Interviewer: The target is a HEPN domain-containing protein from Euryarchaeota, possibly one domain of a longer chain. Target sequence: MFADAISEAYYAMFHAAKSLLALKDIYPKTHTGVVVQFGLQFVNEGLIEELYAKSFAKAQTKREIADYDIYYEPSKEEAESIVEDAERFLVRIKKAIDEMPKSRI
The binder is a 68-residue minibinder. Starting design: MTEDERIERAFEAILPDPDEISEETYEELEEEFREYRESGRIDSLRDLLLFLIRFFENILDNVVKRLA

Folding the sequences together gives this model.
């Protein structure tokens, strides 16, 4: 229930980040690659605020714990916090897509 | 590479692996993508990316309702 919500929130953020990287024609092969490239291409370049990278990394960590510990029982409040982070992340990624110059047509 | 080819390549590269979402959600995503393509609602890479973001926003909305 709550672990599933965290997992769904993480994957929403993950695929949004992959979508944004696709505008730069970057297609990382791993979860770590997506996280690293998101930081390098958008946060370090000043295009997206650091708090979104922190939210993404936090969600990744929580998702990894849920994968490896079948007795991990996150609270409702913890799940709600991650889902709220994901909602704000997706809103921010949508804005970034609208702000980015088109690369080539 | 045509814009149609860019859209399809990006969708394939971004598409979740089966273990990243439920099979039901995966099928829904593919079905909606094809519907939007056929109706002309996805005509650019940007359209695709915004479609994907909105798809996952709807997933999160359902998660919020389940947590309530």
């Amino acid at each position: 229930m709550f672990a599933d919500a965290i997992s769904e929130a993480y994957y929403a953020m993950f695929h949004a980040a992959k979508s944004l990287l696709a505008l730069k024609d970057i297609y990382p092969k791993t979860h770590t690659g997506v996280v690293v490239q998101f930081g390098l291409q958008f946060v370090n370049e000043g295009l997206i605020e650091e708090l979104y990278a922190k939210s993404f990394a936090k969600a990744q960590t929580k998702r990894e714990i849920a994968d490896y510990d079948i007795y991990y029982e996150p609270s409702k409040e913890e799940a709600e916090s991650i889902v709220e982070d994901a909602e704000r992340f997706l809103v921010r990624i949508k804005k970034a897509i609208d702000e980015m110059p088109k690369s080539r047509i | 590479m045509t814009e149609d080819e860019r859209i399809e390549r990006a969708f394939e590269a971004i598409l979740p692996d089966p273990d990243e979402i439920s099979e039901e959600t995966y099928e829904e995503l593919e079905e909606e993508f094809r519907e939007y393509r056929e109706s002309g609602r996805i005509d650019s890479l940007r359209d695709l990316l915004l479609f994907l973001i909105r798809f996952f926003e709807n997933i999160l909305d359902n998660v919020v309702k389940r947590l309530a």
Where do the two meet?

Designer: Mostly on two helical stretches of the target, F2 to L23 and K76 to D98, plus loop residues D25, Y27 and M100 to K102. Small and greasy residues such as A9, A12, A16 and L90 mix with charged ones: E8, K18, E87 and K94. The binder's helix 3 supplies most contacts; its helix 1 and the loop after it cover K18, H15 and Y27. All of this, structures and outcomes alike, is computed; none of it has been measured in a laboratory.

Interviewer: The starting design is the baseline, then. The first mutant carries L to F at position 15 and F to L at position 56. L15, in the loop, grazes the target's H15 and K18; F56, on helix 3, lies against A12 and H15. Does this pair leave the predicted affinity intact?

Designer: Yes, predicted affinity is intact, and the baseline stays. F15 still grazes H15, while L56 keeps A12 and H15 and adds A16. Probably one greasy side chain is standing in for another.

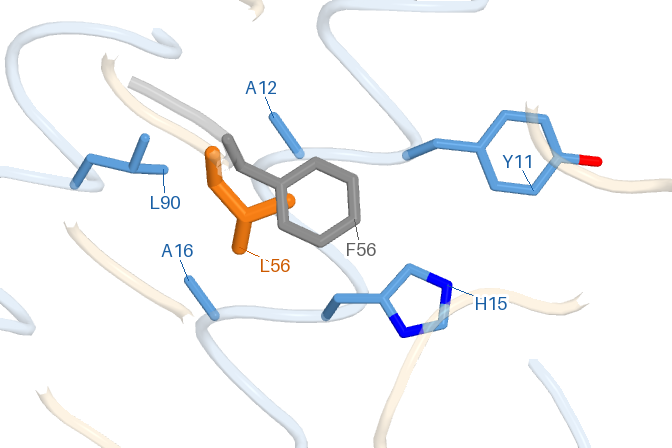
Close-up of F to L at position 56, with the old side chain gray, the new one orange and target residues including A12, H15 and A16 blue. The close-ups each come from a single predicted structure, whose polar contacts are dashed; the discussion ignores those that don't recur across predictions.

Interviewer: Next, R to V at position 9 and E to R at position 57. R9, on helix 1, grazes the target's D25. E57, on helix 3, touches L90 and K94 and forms a salt bridge with K94. Is the interaction likely to be reinforced?

Designer: No, the prediction is that it is left as is, so the baseline holds. V9 has no steady target contact, and R57 keeps L90 but loses the salt bridge. I53 also loses L90 and K94. The contacts alone don't explain why this costs so little.

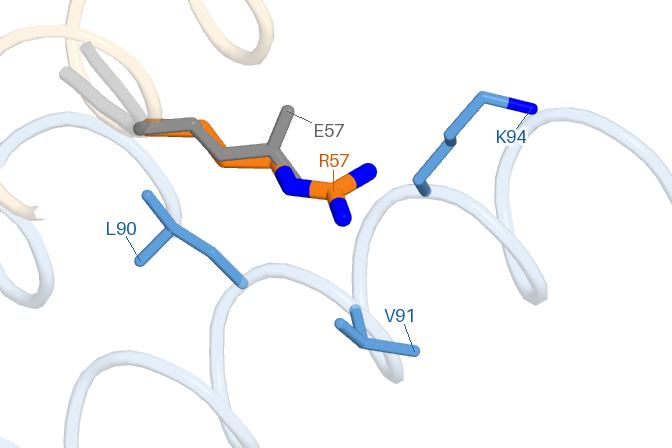
Close-up of E to R at position 57, with target residues L90, V91 and K94.

Interviewer: Now F to R at position 56 with L to I at position 67. F56 touches the target's A12 and H15. L67, near the end of helix 3, meets F2, A5, A79 and E80, and its backbone hydrogen-bonds to K76. Is predicted binding lower or higher?

Designer: Neither; it is essentially the same, and the baseline is kept. R56 still touches A12 and H15 and adds a hydrogen bond to H15. I67 keeps F2, A79 and E80 but loses A5 and the K76 bond. A likely reason is that I67 remains aliphatic, as L67 was.

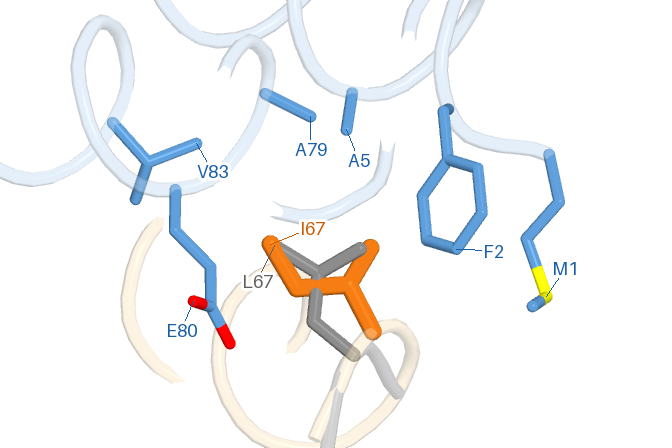
Close-up of L to I at position 67, with target residues including F2, A5, A79 and E80.

Interviewer: The next mutant combines E to Q at position 20 and L to W at position 49. E20, in the loop, touches the target's Y11 and hydrogen-bonds to H15 and H31. L49, on helix 3, lies against S19 and L23. True or false: this mutant is predicted to bind less tightly than the baseline?

Designer: True, it is predicted to bind less tightly, so it is dropped. Q20 keeps Y11 and H15 but not H31. W49 adds A22, yet A13 loses its backbone bond to K18 and its contact with Y27. The larger tryptophan may disturb helix 1, though the pair doesn't separate the two effects.

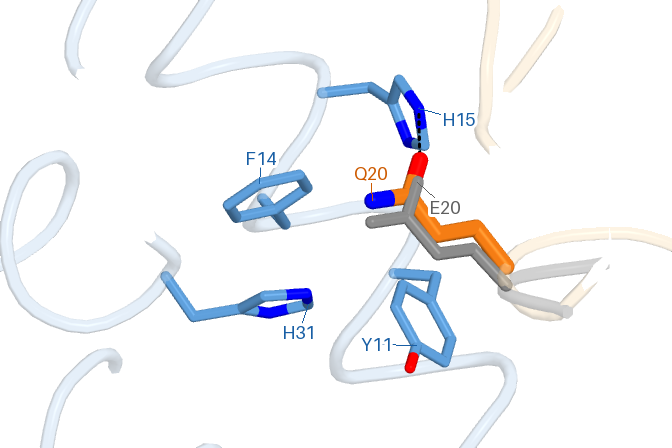
Close-up of E to Q at position 20, with target residues Y11, F14, H15 and H31.

Interviewer: R to E at position 54 and V to A at position 64, both on helix 3. R54 has no steady target contact; V64 only brushes V83 and E87. Does the pair make the binder stickier, by prediction?

Designer: No, about equally sticky, and the baseline is unchanged. E54 now brushes K94, and A64 still brushes V83 and E87. Both positions sit at the margin of the interface, which probably explains the small effect.

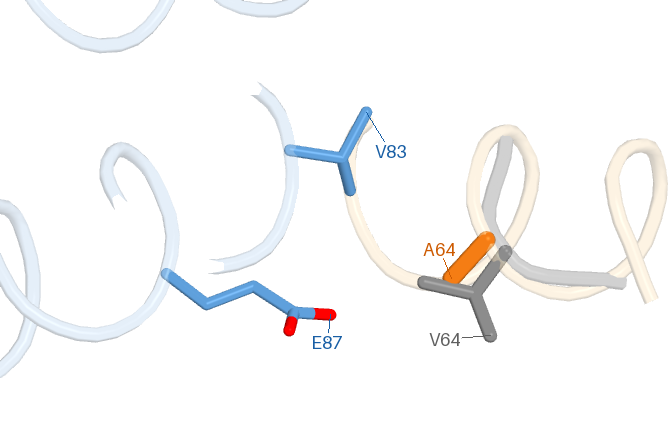
Close-up of V to A at position 64, with target residues V83 and E87.

Interviewer: Then R to S at position 46 with F to T at position 56. R46, on helix 3, touches the target's K102 and its side chain hydrogen-bonds to the backbone of I97, M100 and P101. F56 touches A12 and H15. Any predicted binding benefit?

Designer: None; the pair is a predicted liability, and the baseline stays. S46 only grazes L23 and I97, while T56 touches A12 and L90 but not H15. Serine is probably too short to replace arginine's hydrogen bonds, though T56 may share the blame.

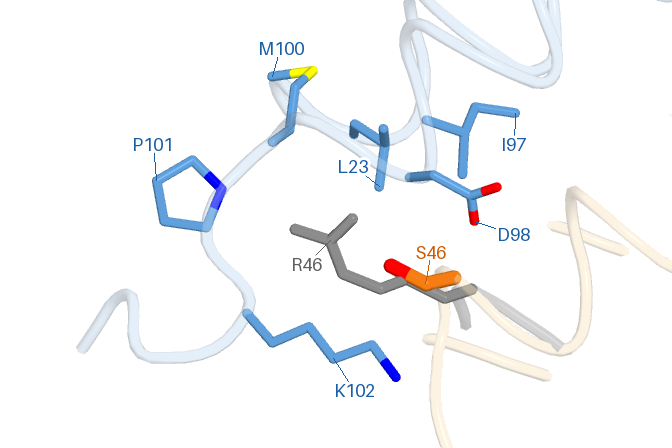
Close-up of R to S at position 46, with target residues including I97, M100, P101 and K102.

Interviewer: L to E at position 49 and A to I at position 68. L49 lies against the target's S19 and L23; A68, at the chain's end, grazes K76. Is predicted affinity left intact?

Designer: No, predicted affinity drops, so the mutant is set aside. E49 touches S19, L23 and I97 and hydrogen-bonds to S19; I68 has no steady contact. Placing a charge against greasy L23 and I97 is a plausible cost.

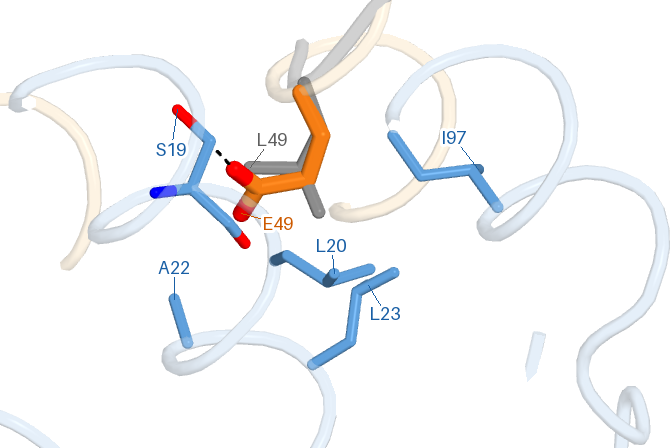
Close-up of L to E at position 49, with target residues including S19, L23 and I97.

Interviewer: L to R at position 45 and L to K at position 67. L45, on helix 3, lies against the target's L23; L67 touches F2, A5, A79 and E80, with its backbone bond to K76. Is the interaction likely to be reinforced?

Designer: No, it is predicted to be undermined, and the baseline remains. R45 gains a salt bridge with D25 and a hydrogen bond to the backbone of A22. K67 bonds to the backbone of M1 but keeps only F2 from its old contacts. The new polar bonds probably don't repay the lost greasy contact.

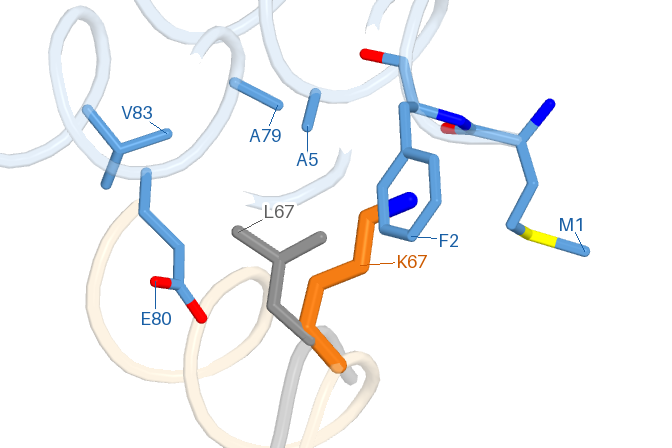
Close-up of L to K at position 67, with target residues including M1, F2, A5 and A79.

Interviewer: R to Y at position 66 and L to Y at position 67, neighbors on helix 3. R66 forms a salt bridge with the target's E8; L67 has the contacts just described. Is predicted binding lower or higher?

Designer: Lower, so the baseline stands. Y66 only grazes M1, and the E8 salt bridge is gone. Y67 touches M1, F2 and A5 and bonds to the backbone of M1, but loses A79 and E80. Tyrosine can't replace arginine's positive charge opposite E8, a likely part of the loss.

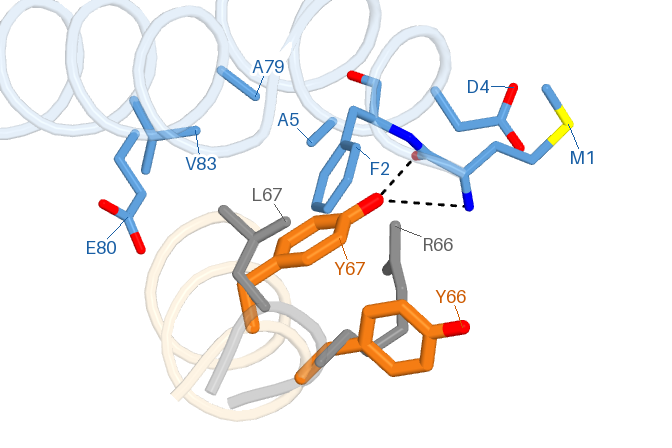
Close-up of L to Y at position 67 and R to Y at position 66, with target residues including M1, F2, A5 and A79.

Interviewer: R to Y at position 9 and L to D at position 50. R9 grazes the target's D25; L50, on helix 3, lies against K94 and I97. True or false: this mutant is predicted to bind less tightly than the baseline?

Designer: False; predicted binding is roughly equal, and the baseline is retained. D50 loses both contacts and sits near D98, a like charge. Meanwhile Y9 touches Y27, and R6 gains a salt bridge with D25. Those gains may offset the poor aspartate.

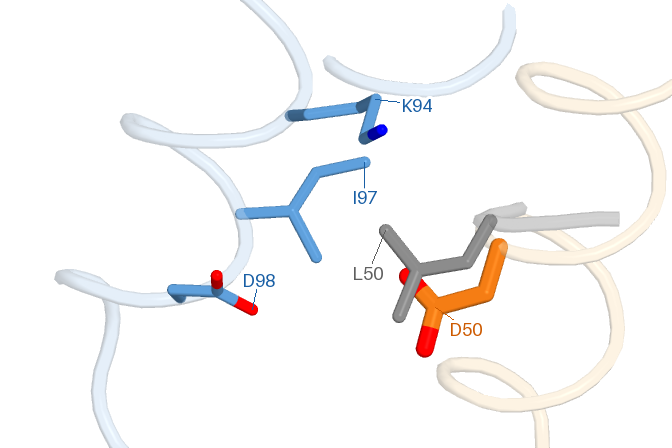
Close-up of L to D at position 50, with target residues K94, I97 and D98.

Interviewer: V to A at position 63 and R to A at position 66, both on helix 3. V63 touches the target's A5, E8 and V83; R66 has its salt bridge with E8. Is the binder stickier, by prediction?

Designer: No, less sticky, so nothing changes in the baseline. A63 only grazes E8, and A66 has no steady contact. Alanine is smaller than valine and carries no charge to replace arginine's, so both losses plausibly count.

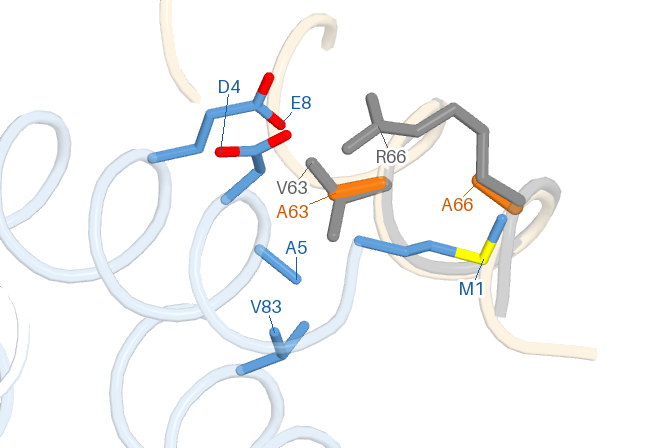
Close-up of V to A at position 63 and R to A at position 66, with target residues including A5, E8 and V83.

Interviewer: L to W at position 49 again, now with V to I at position 63. L49 touches the target's S19 and L23; V63 touches A5, E8 and V83. Any predicted benefit?

Designer: None; it is a predicted liability, and the baseline is kept. I63 holds all three of V63's contacts. W49 adds A22, but A13 again loses K18 and Y27. That repeated disturbance makes tryptophan's bulk the likelier problem.

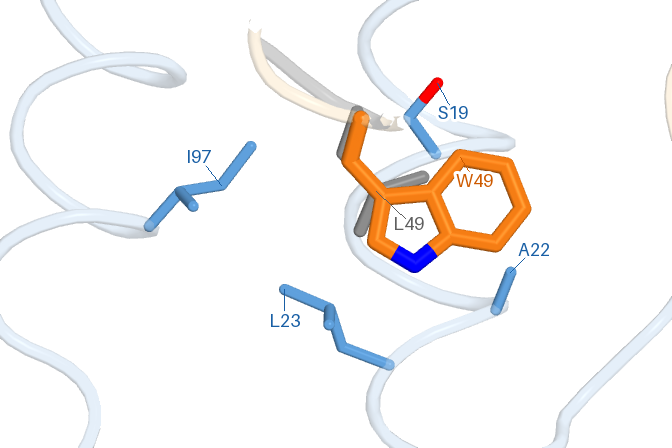
Close-up of L to W at position 49, with target residues S19, A22, L23 and I97.

Interviewer: L to F at position 15 and I to E at position 53. L15 grazes the target's H15 and K18; I53, on helix 3, touches A16, L90, I93 and K94. Does predicted affinity stay intact?

Designer: No, predicted affinity drops, and the mutant is not carried forward. F15 grazes the same two residues. E53 keeps A16 and I93 and gains I97, but loses L90 and K94. A charged side chain probably suits this largely greasy patch poorly.

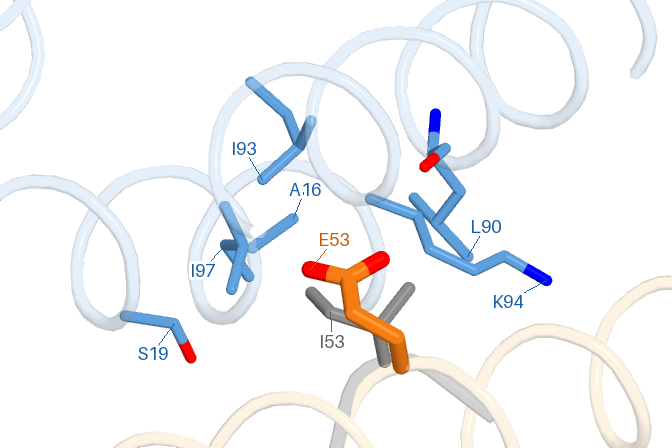
Close-up of I to E at position 53, with target residues including A16, L90, I93 and K94.

Interviewer: E to S at position 20 and L to Q at position 60. E20 touches the target's Y11 and bonds to H15 and H31; L60, on helix 3, touches A9, A12, A86 and E87. Is the interaction likely to be reinforced?

Designer: No, the prediction is that it is undermined, so the baseline stays put. S20 keeps Y11 but neither hydrogen bond, and Q60 keeps only A9. Polar glutamine is probably a poor match for those alanines, though S20 may contribute too.

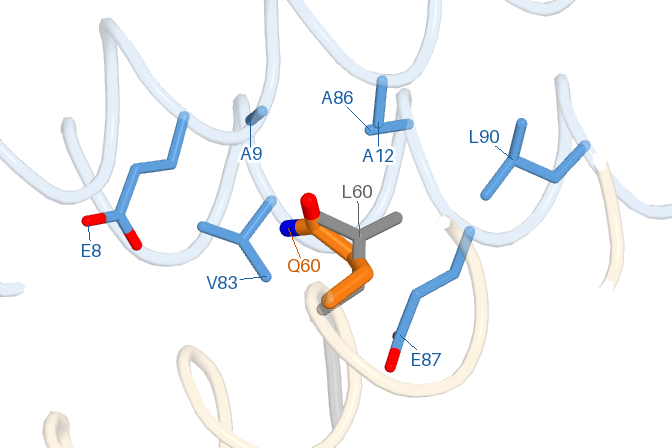
Close-up of L to Q at position 60, with target residues including A9, A12, A86 and E87.

Interviewer: A to E at position 13 and L to F at position 15. A13, on helix 1, touches the target's Y27 and its backbone bonds to K18; L15 grazes H15 and K18. Is predicted binding lower or higher?

Designer: Higher, and this mutant becomes the baseline. E13 keeps both old contacts and adds a salt bridge with K29; F15 grazes H15. R6 also gains a salt bridge with D25, and I14 reaches A22 and Y27. The new opposite-charge pairs plausibly help, but the two mutations aren't separated.

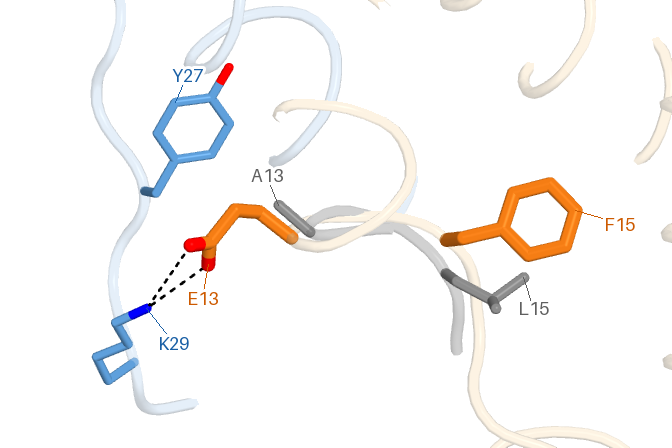
Close-up of A to E at position 13 and L to F at position 15, with target residues Y27 and K29.

Interviewer: On that new baseline, L to A at position 45 and F to M at position 56. L45 touches the target's L23; F56 now touches Y11, A12 and H15. True or false: this mutant is predicted to bind less tightly?

Designer: True, it is predicted to bind less tightly, and the baseline is unchanged. A45 has no steady contact, and M56 loses Y11. Alanine is probably too small to keep L45's contact with L23, though M56 may add to the loss.

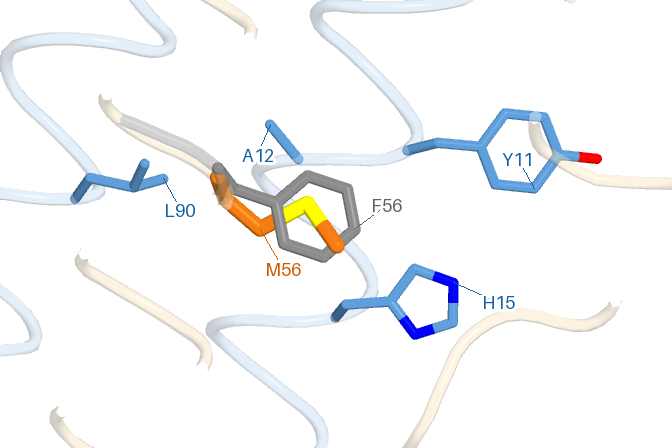
Close-up of F to M at position 56, with target residues Y11, A12, H15 and L90.

Interviewer: I to L at position 21 and S to R at position 22, in the loop after helix 1. Neither old residue has a steady target contact. Is the binder stickier, by prediction?

Designer: Yes, stickier, so this mutant is the new baseline. L21 still touches nothing steadily, and R22 only grazes E8. A10 gains Y27, while I14 loses A22 and I53 loses I93. Arginine's charge suits E8, but so light a contact doesn't really explain the gain.

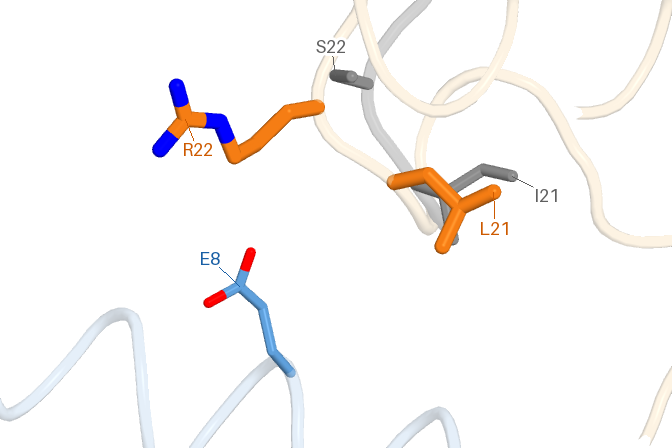
Close-up of S to R at position 22 and I to L at position 21, with target residue E8.

Interviewer: On this baseline, F to L at position 56 and E to Q at position 57. F56 touches the target's Y11, A12 and H15; E57 touches L90 and K94, with a salt bridge to K94. Any predicted benefit?

Designer: None; it is a large predicted liability, and the baseline survives. L56 swaps Y11 for A16, and Q57 keeps L90 but loses K94. R6 also loses its hydrogen bond to the backbone of L23. The lost salt bridge can't be the whole story, since R57 lost it too at little cost; the contacts don't account for the size of this drop.

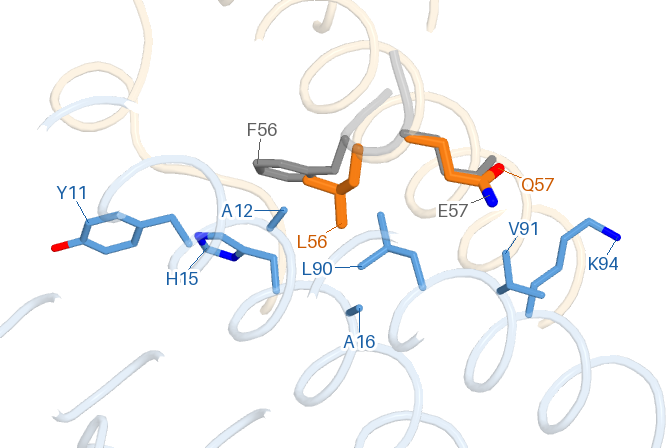
Close-up of F to L at position 56 and E to Q at position 57, with target residues including Y11, A12, H15 and K94.

Interviewer: Which design comes out on top?

Designer: The current baseline: the starting design plus A to E at 13, L to F at 15, I to L at 21 and S to R at 22. It is predicted to be far better than the start.
Final design: MTEDERIERAFEEIFPDPDELREETYEELEEEFREYRESGRIDSLRDLLLFLIRFFENILDNVVKRLA

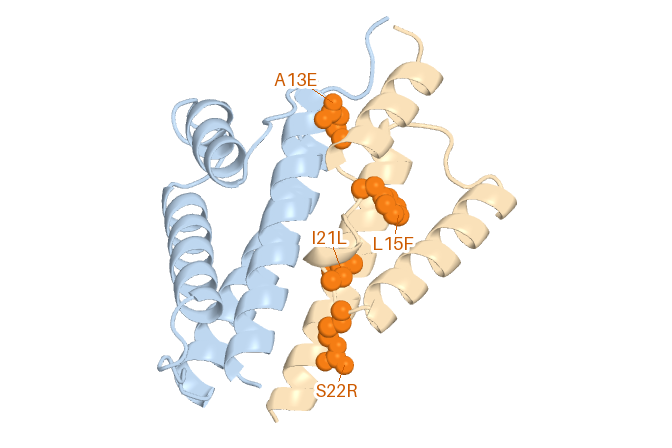
The whole final complex, with the target pale blue, the binder pale orange and the side chains that differ from the start as orange spheres.

Interviewer: So what does this target want from a binder?

Designer: The predictions favor a greasy stripe along helix 3. L45, L49, I53, L60, V63 and L67 meet L23, the alanines, L90 and V83. Keep them aliphatic and close to their present size: charged, polar, shortened or oversized replacements there all fall in weaker mutants, though always with a partner mutation. I67 and I63 keep most or all of the old contacts. L50 looks more forgiving, since D50 comes through level alongside Y9.

Around the stripe, matched polar groups are favored: R46 for the backbone of I97, M100 and P101, R66 for E8, and E20 for H15. Replacements at each appear only in weaker mutants, again never alone. On helix 1, an acid at 13 can pair with K29, and R6 with D25.

Some positions stay open. At 56, L and R each appear in a level mutant, but L, M and T also appear in weaker ones. At 57, E pairs sensibly with K94, yet R is tolerated in one mutant and Q sits in the worst. The gain with L21 and R22 remains largely unexplained. Above all, avoid charge against the greasy stripe, tryptophan at 49, and trading broad greasy contact for a single new polar bond.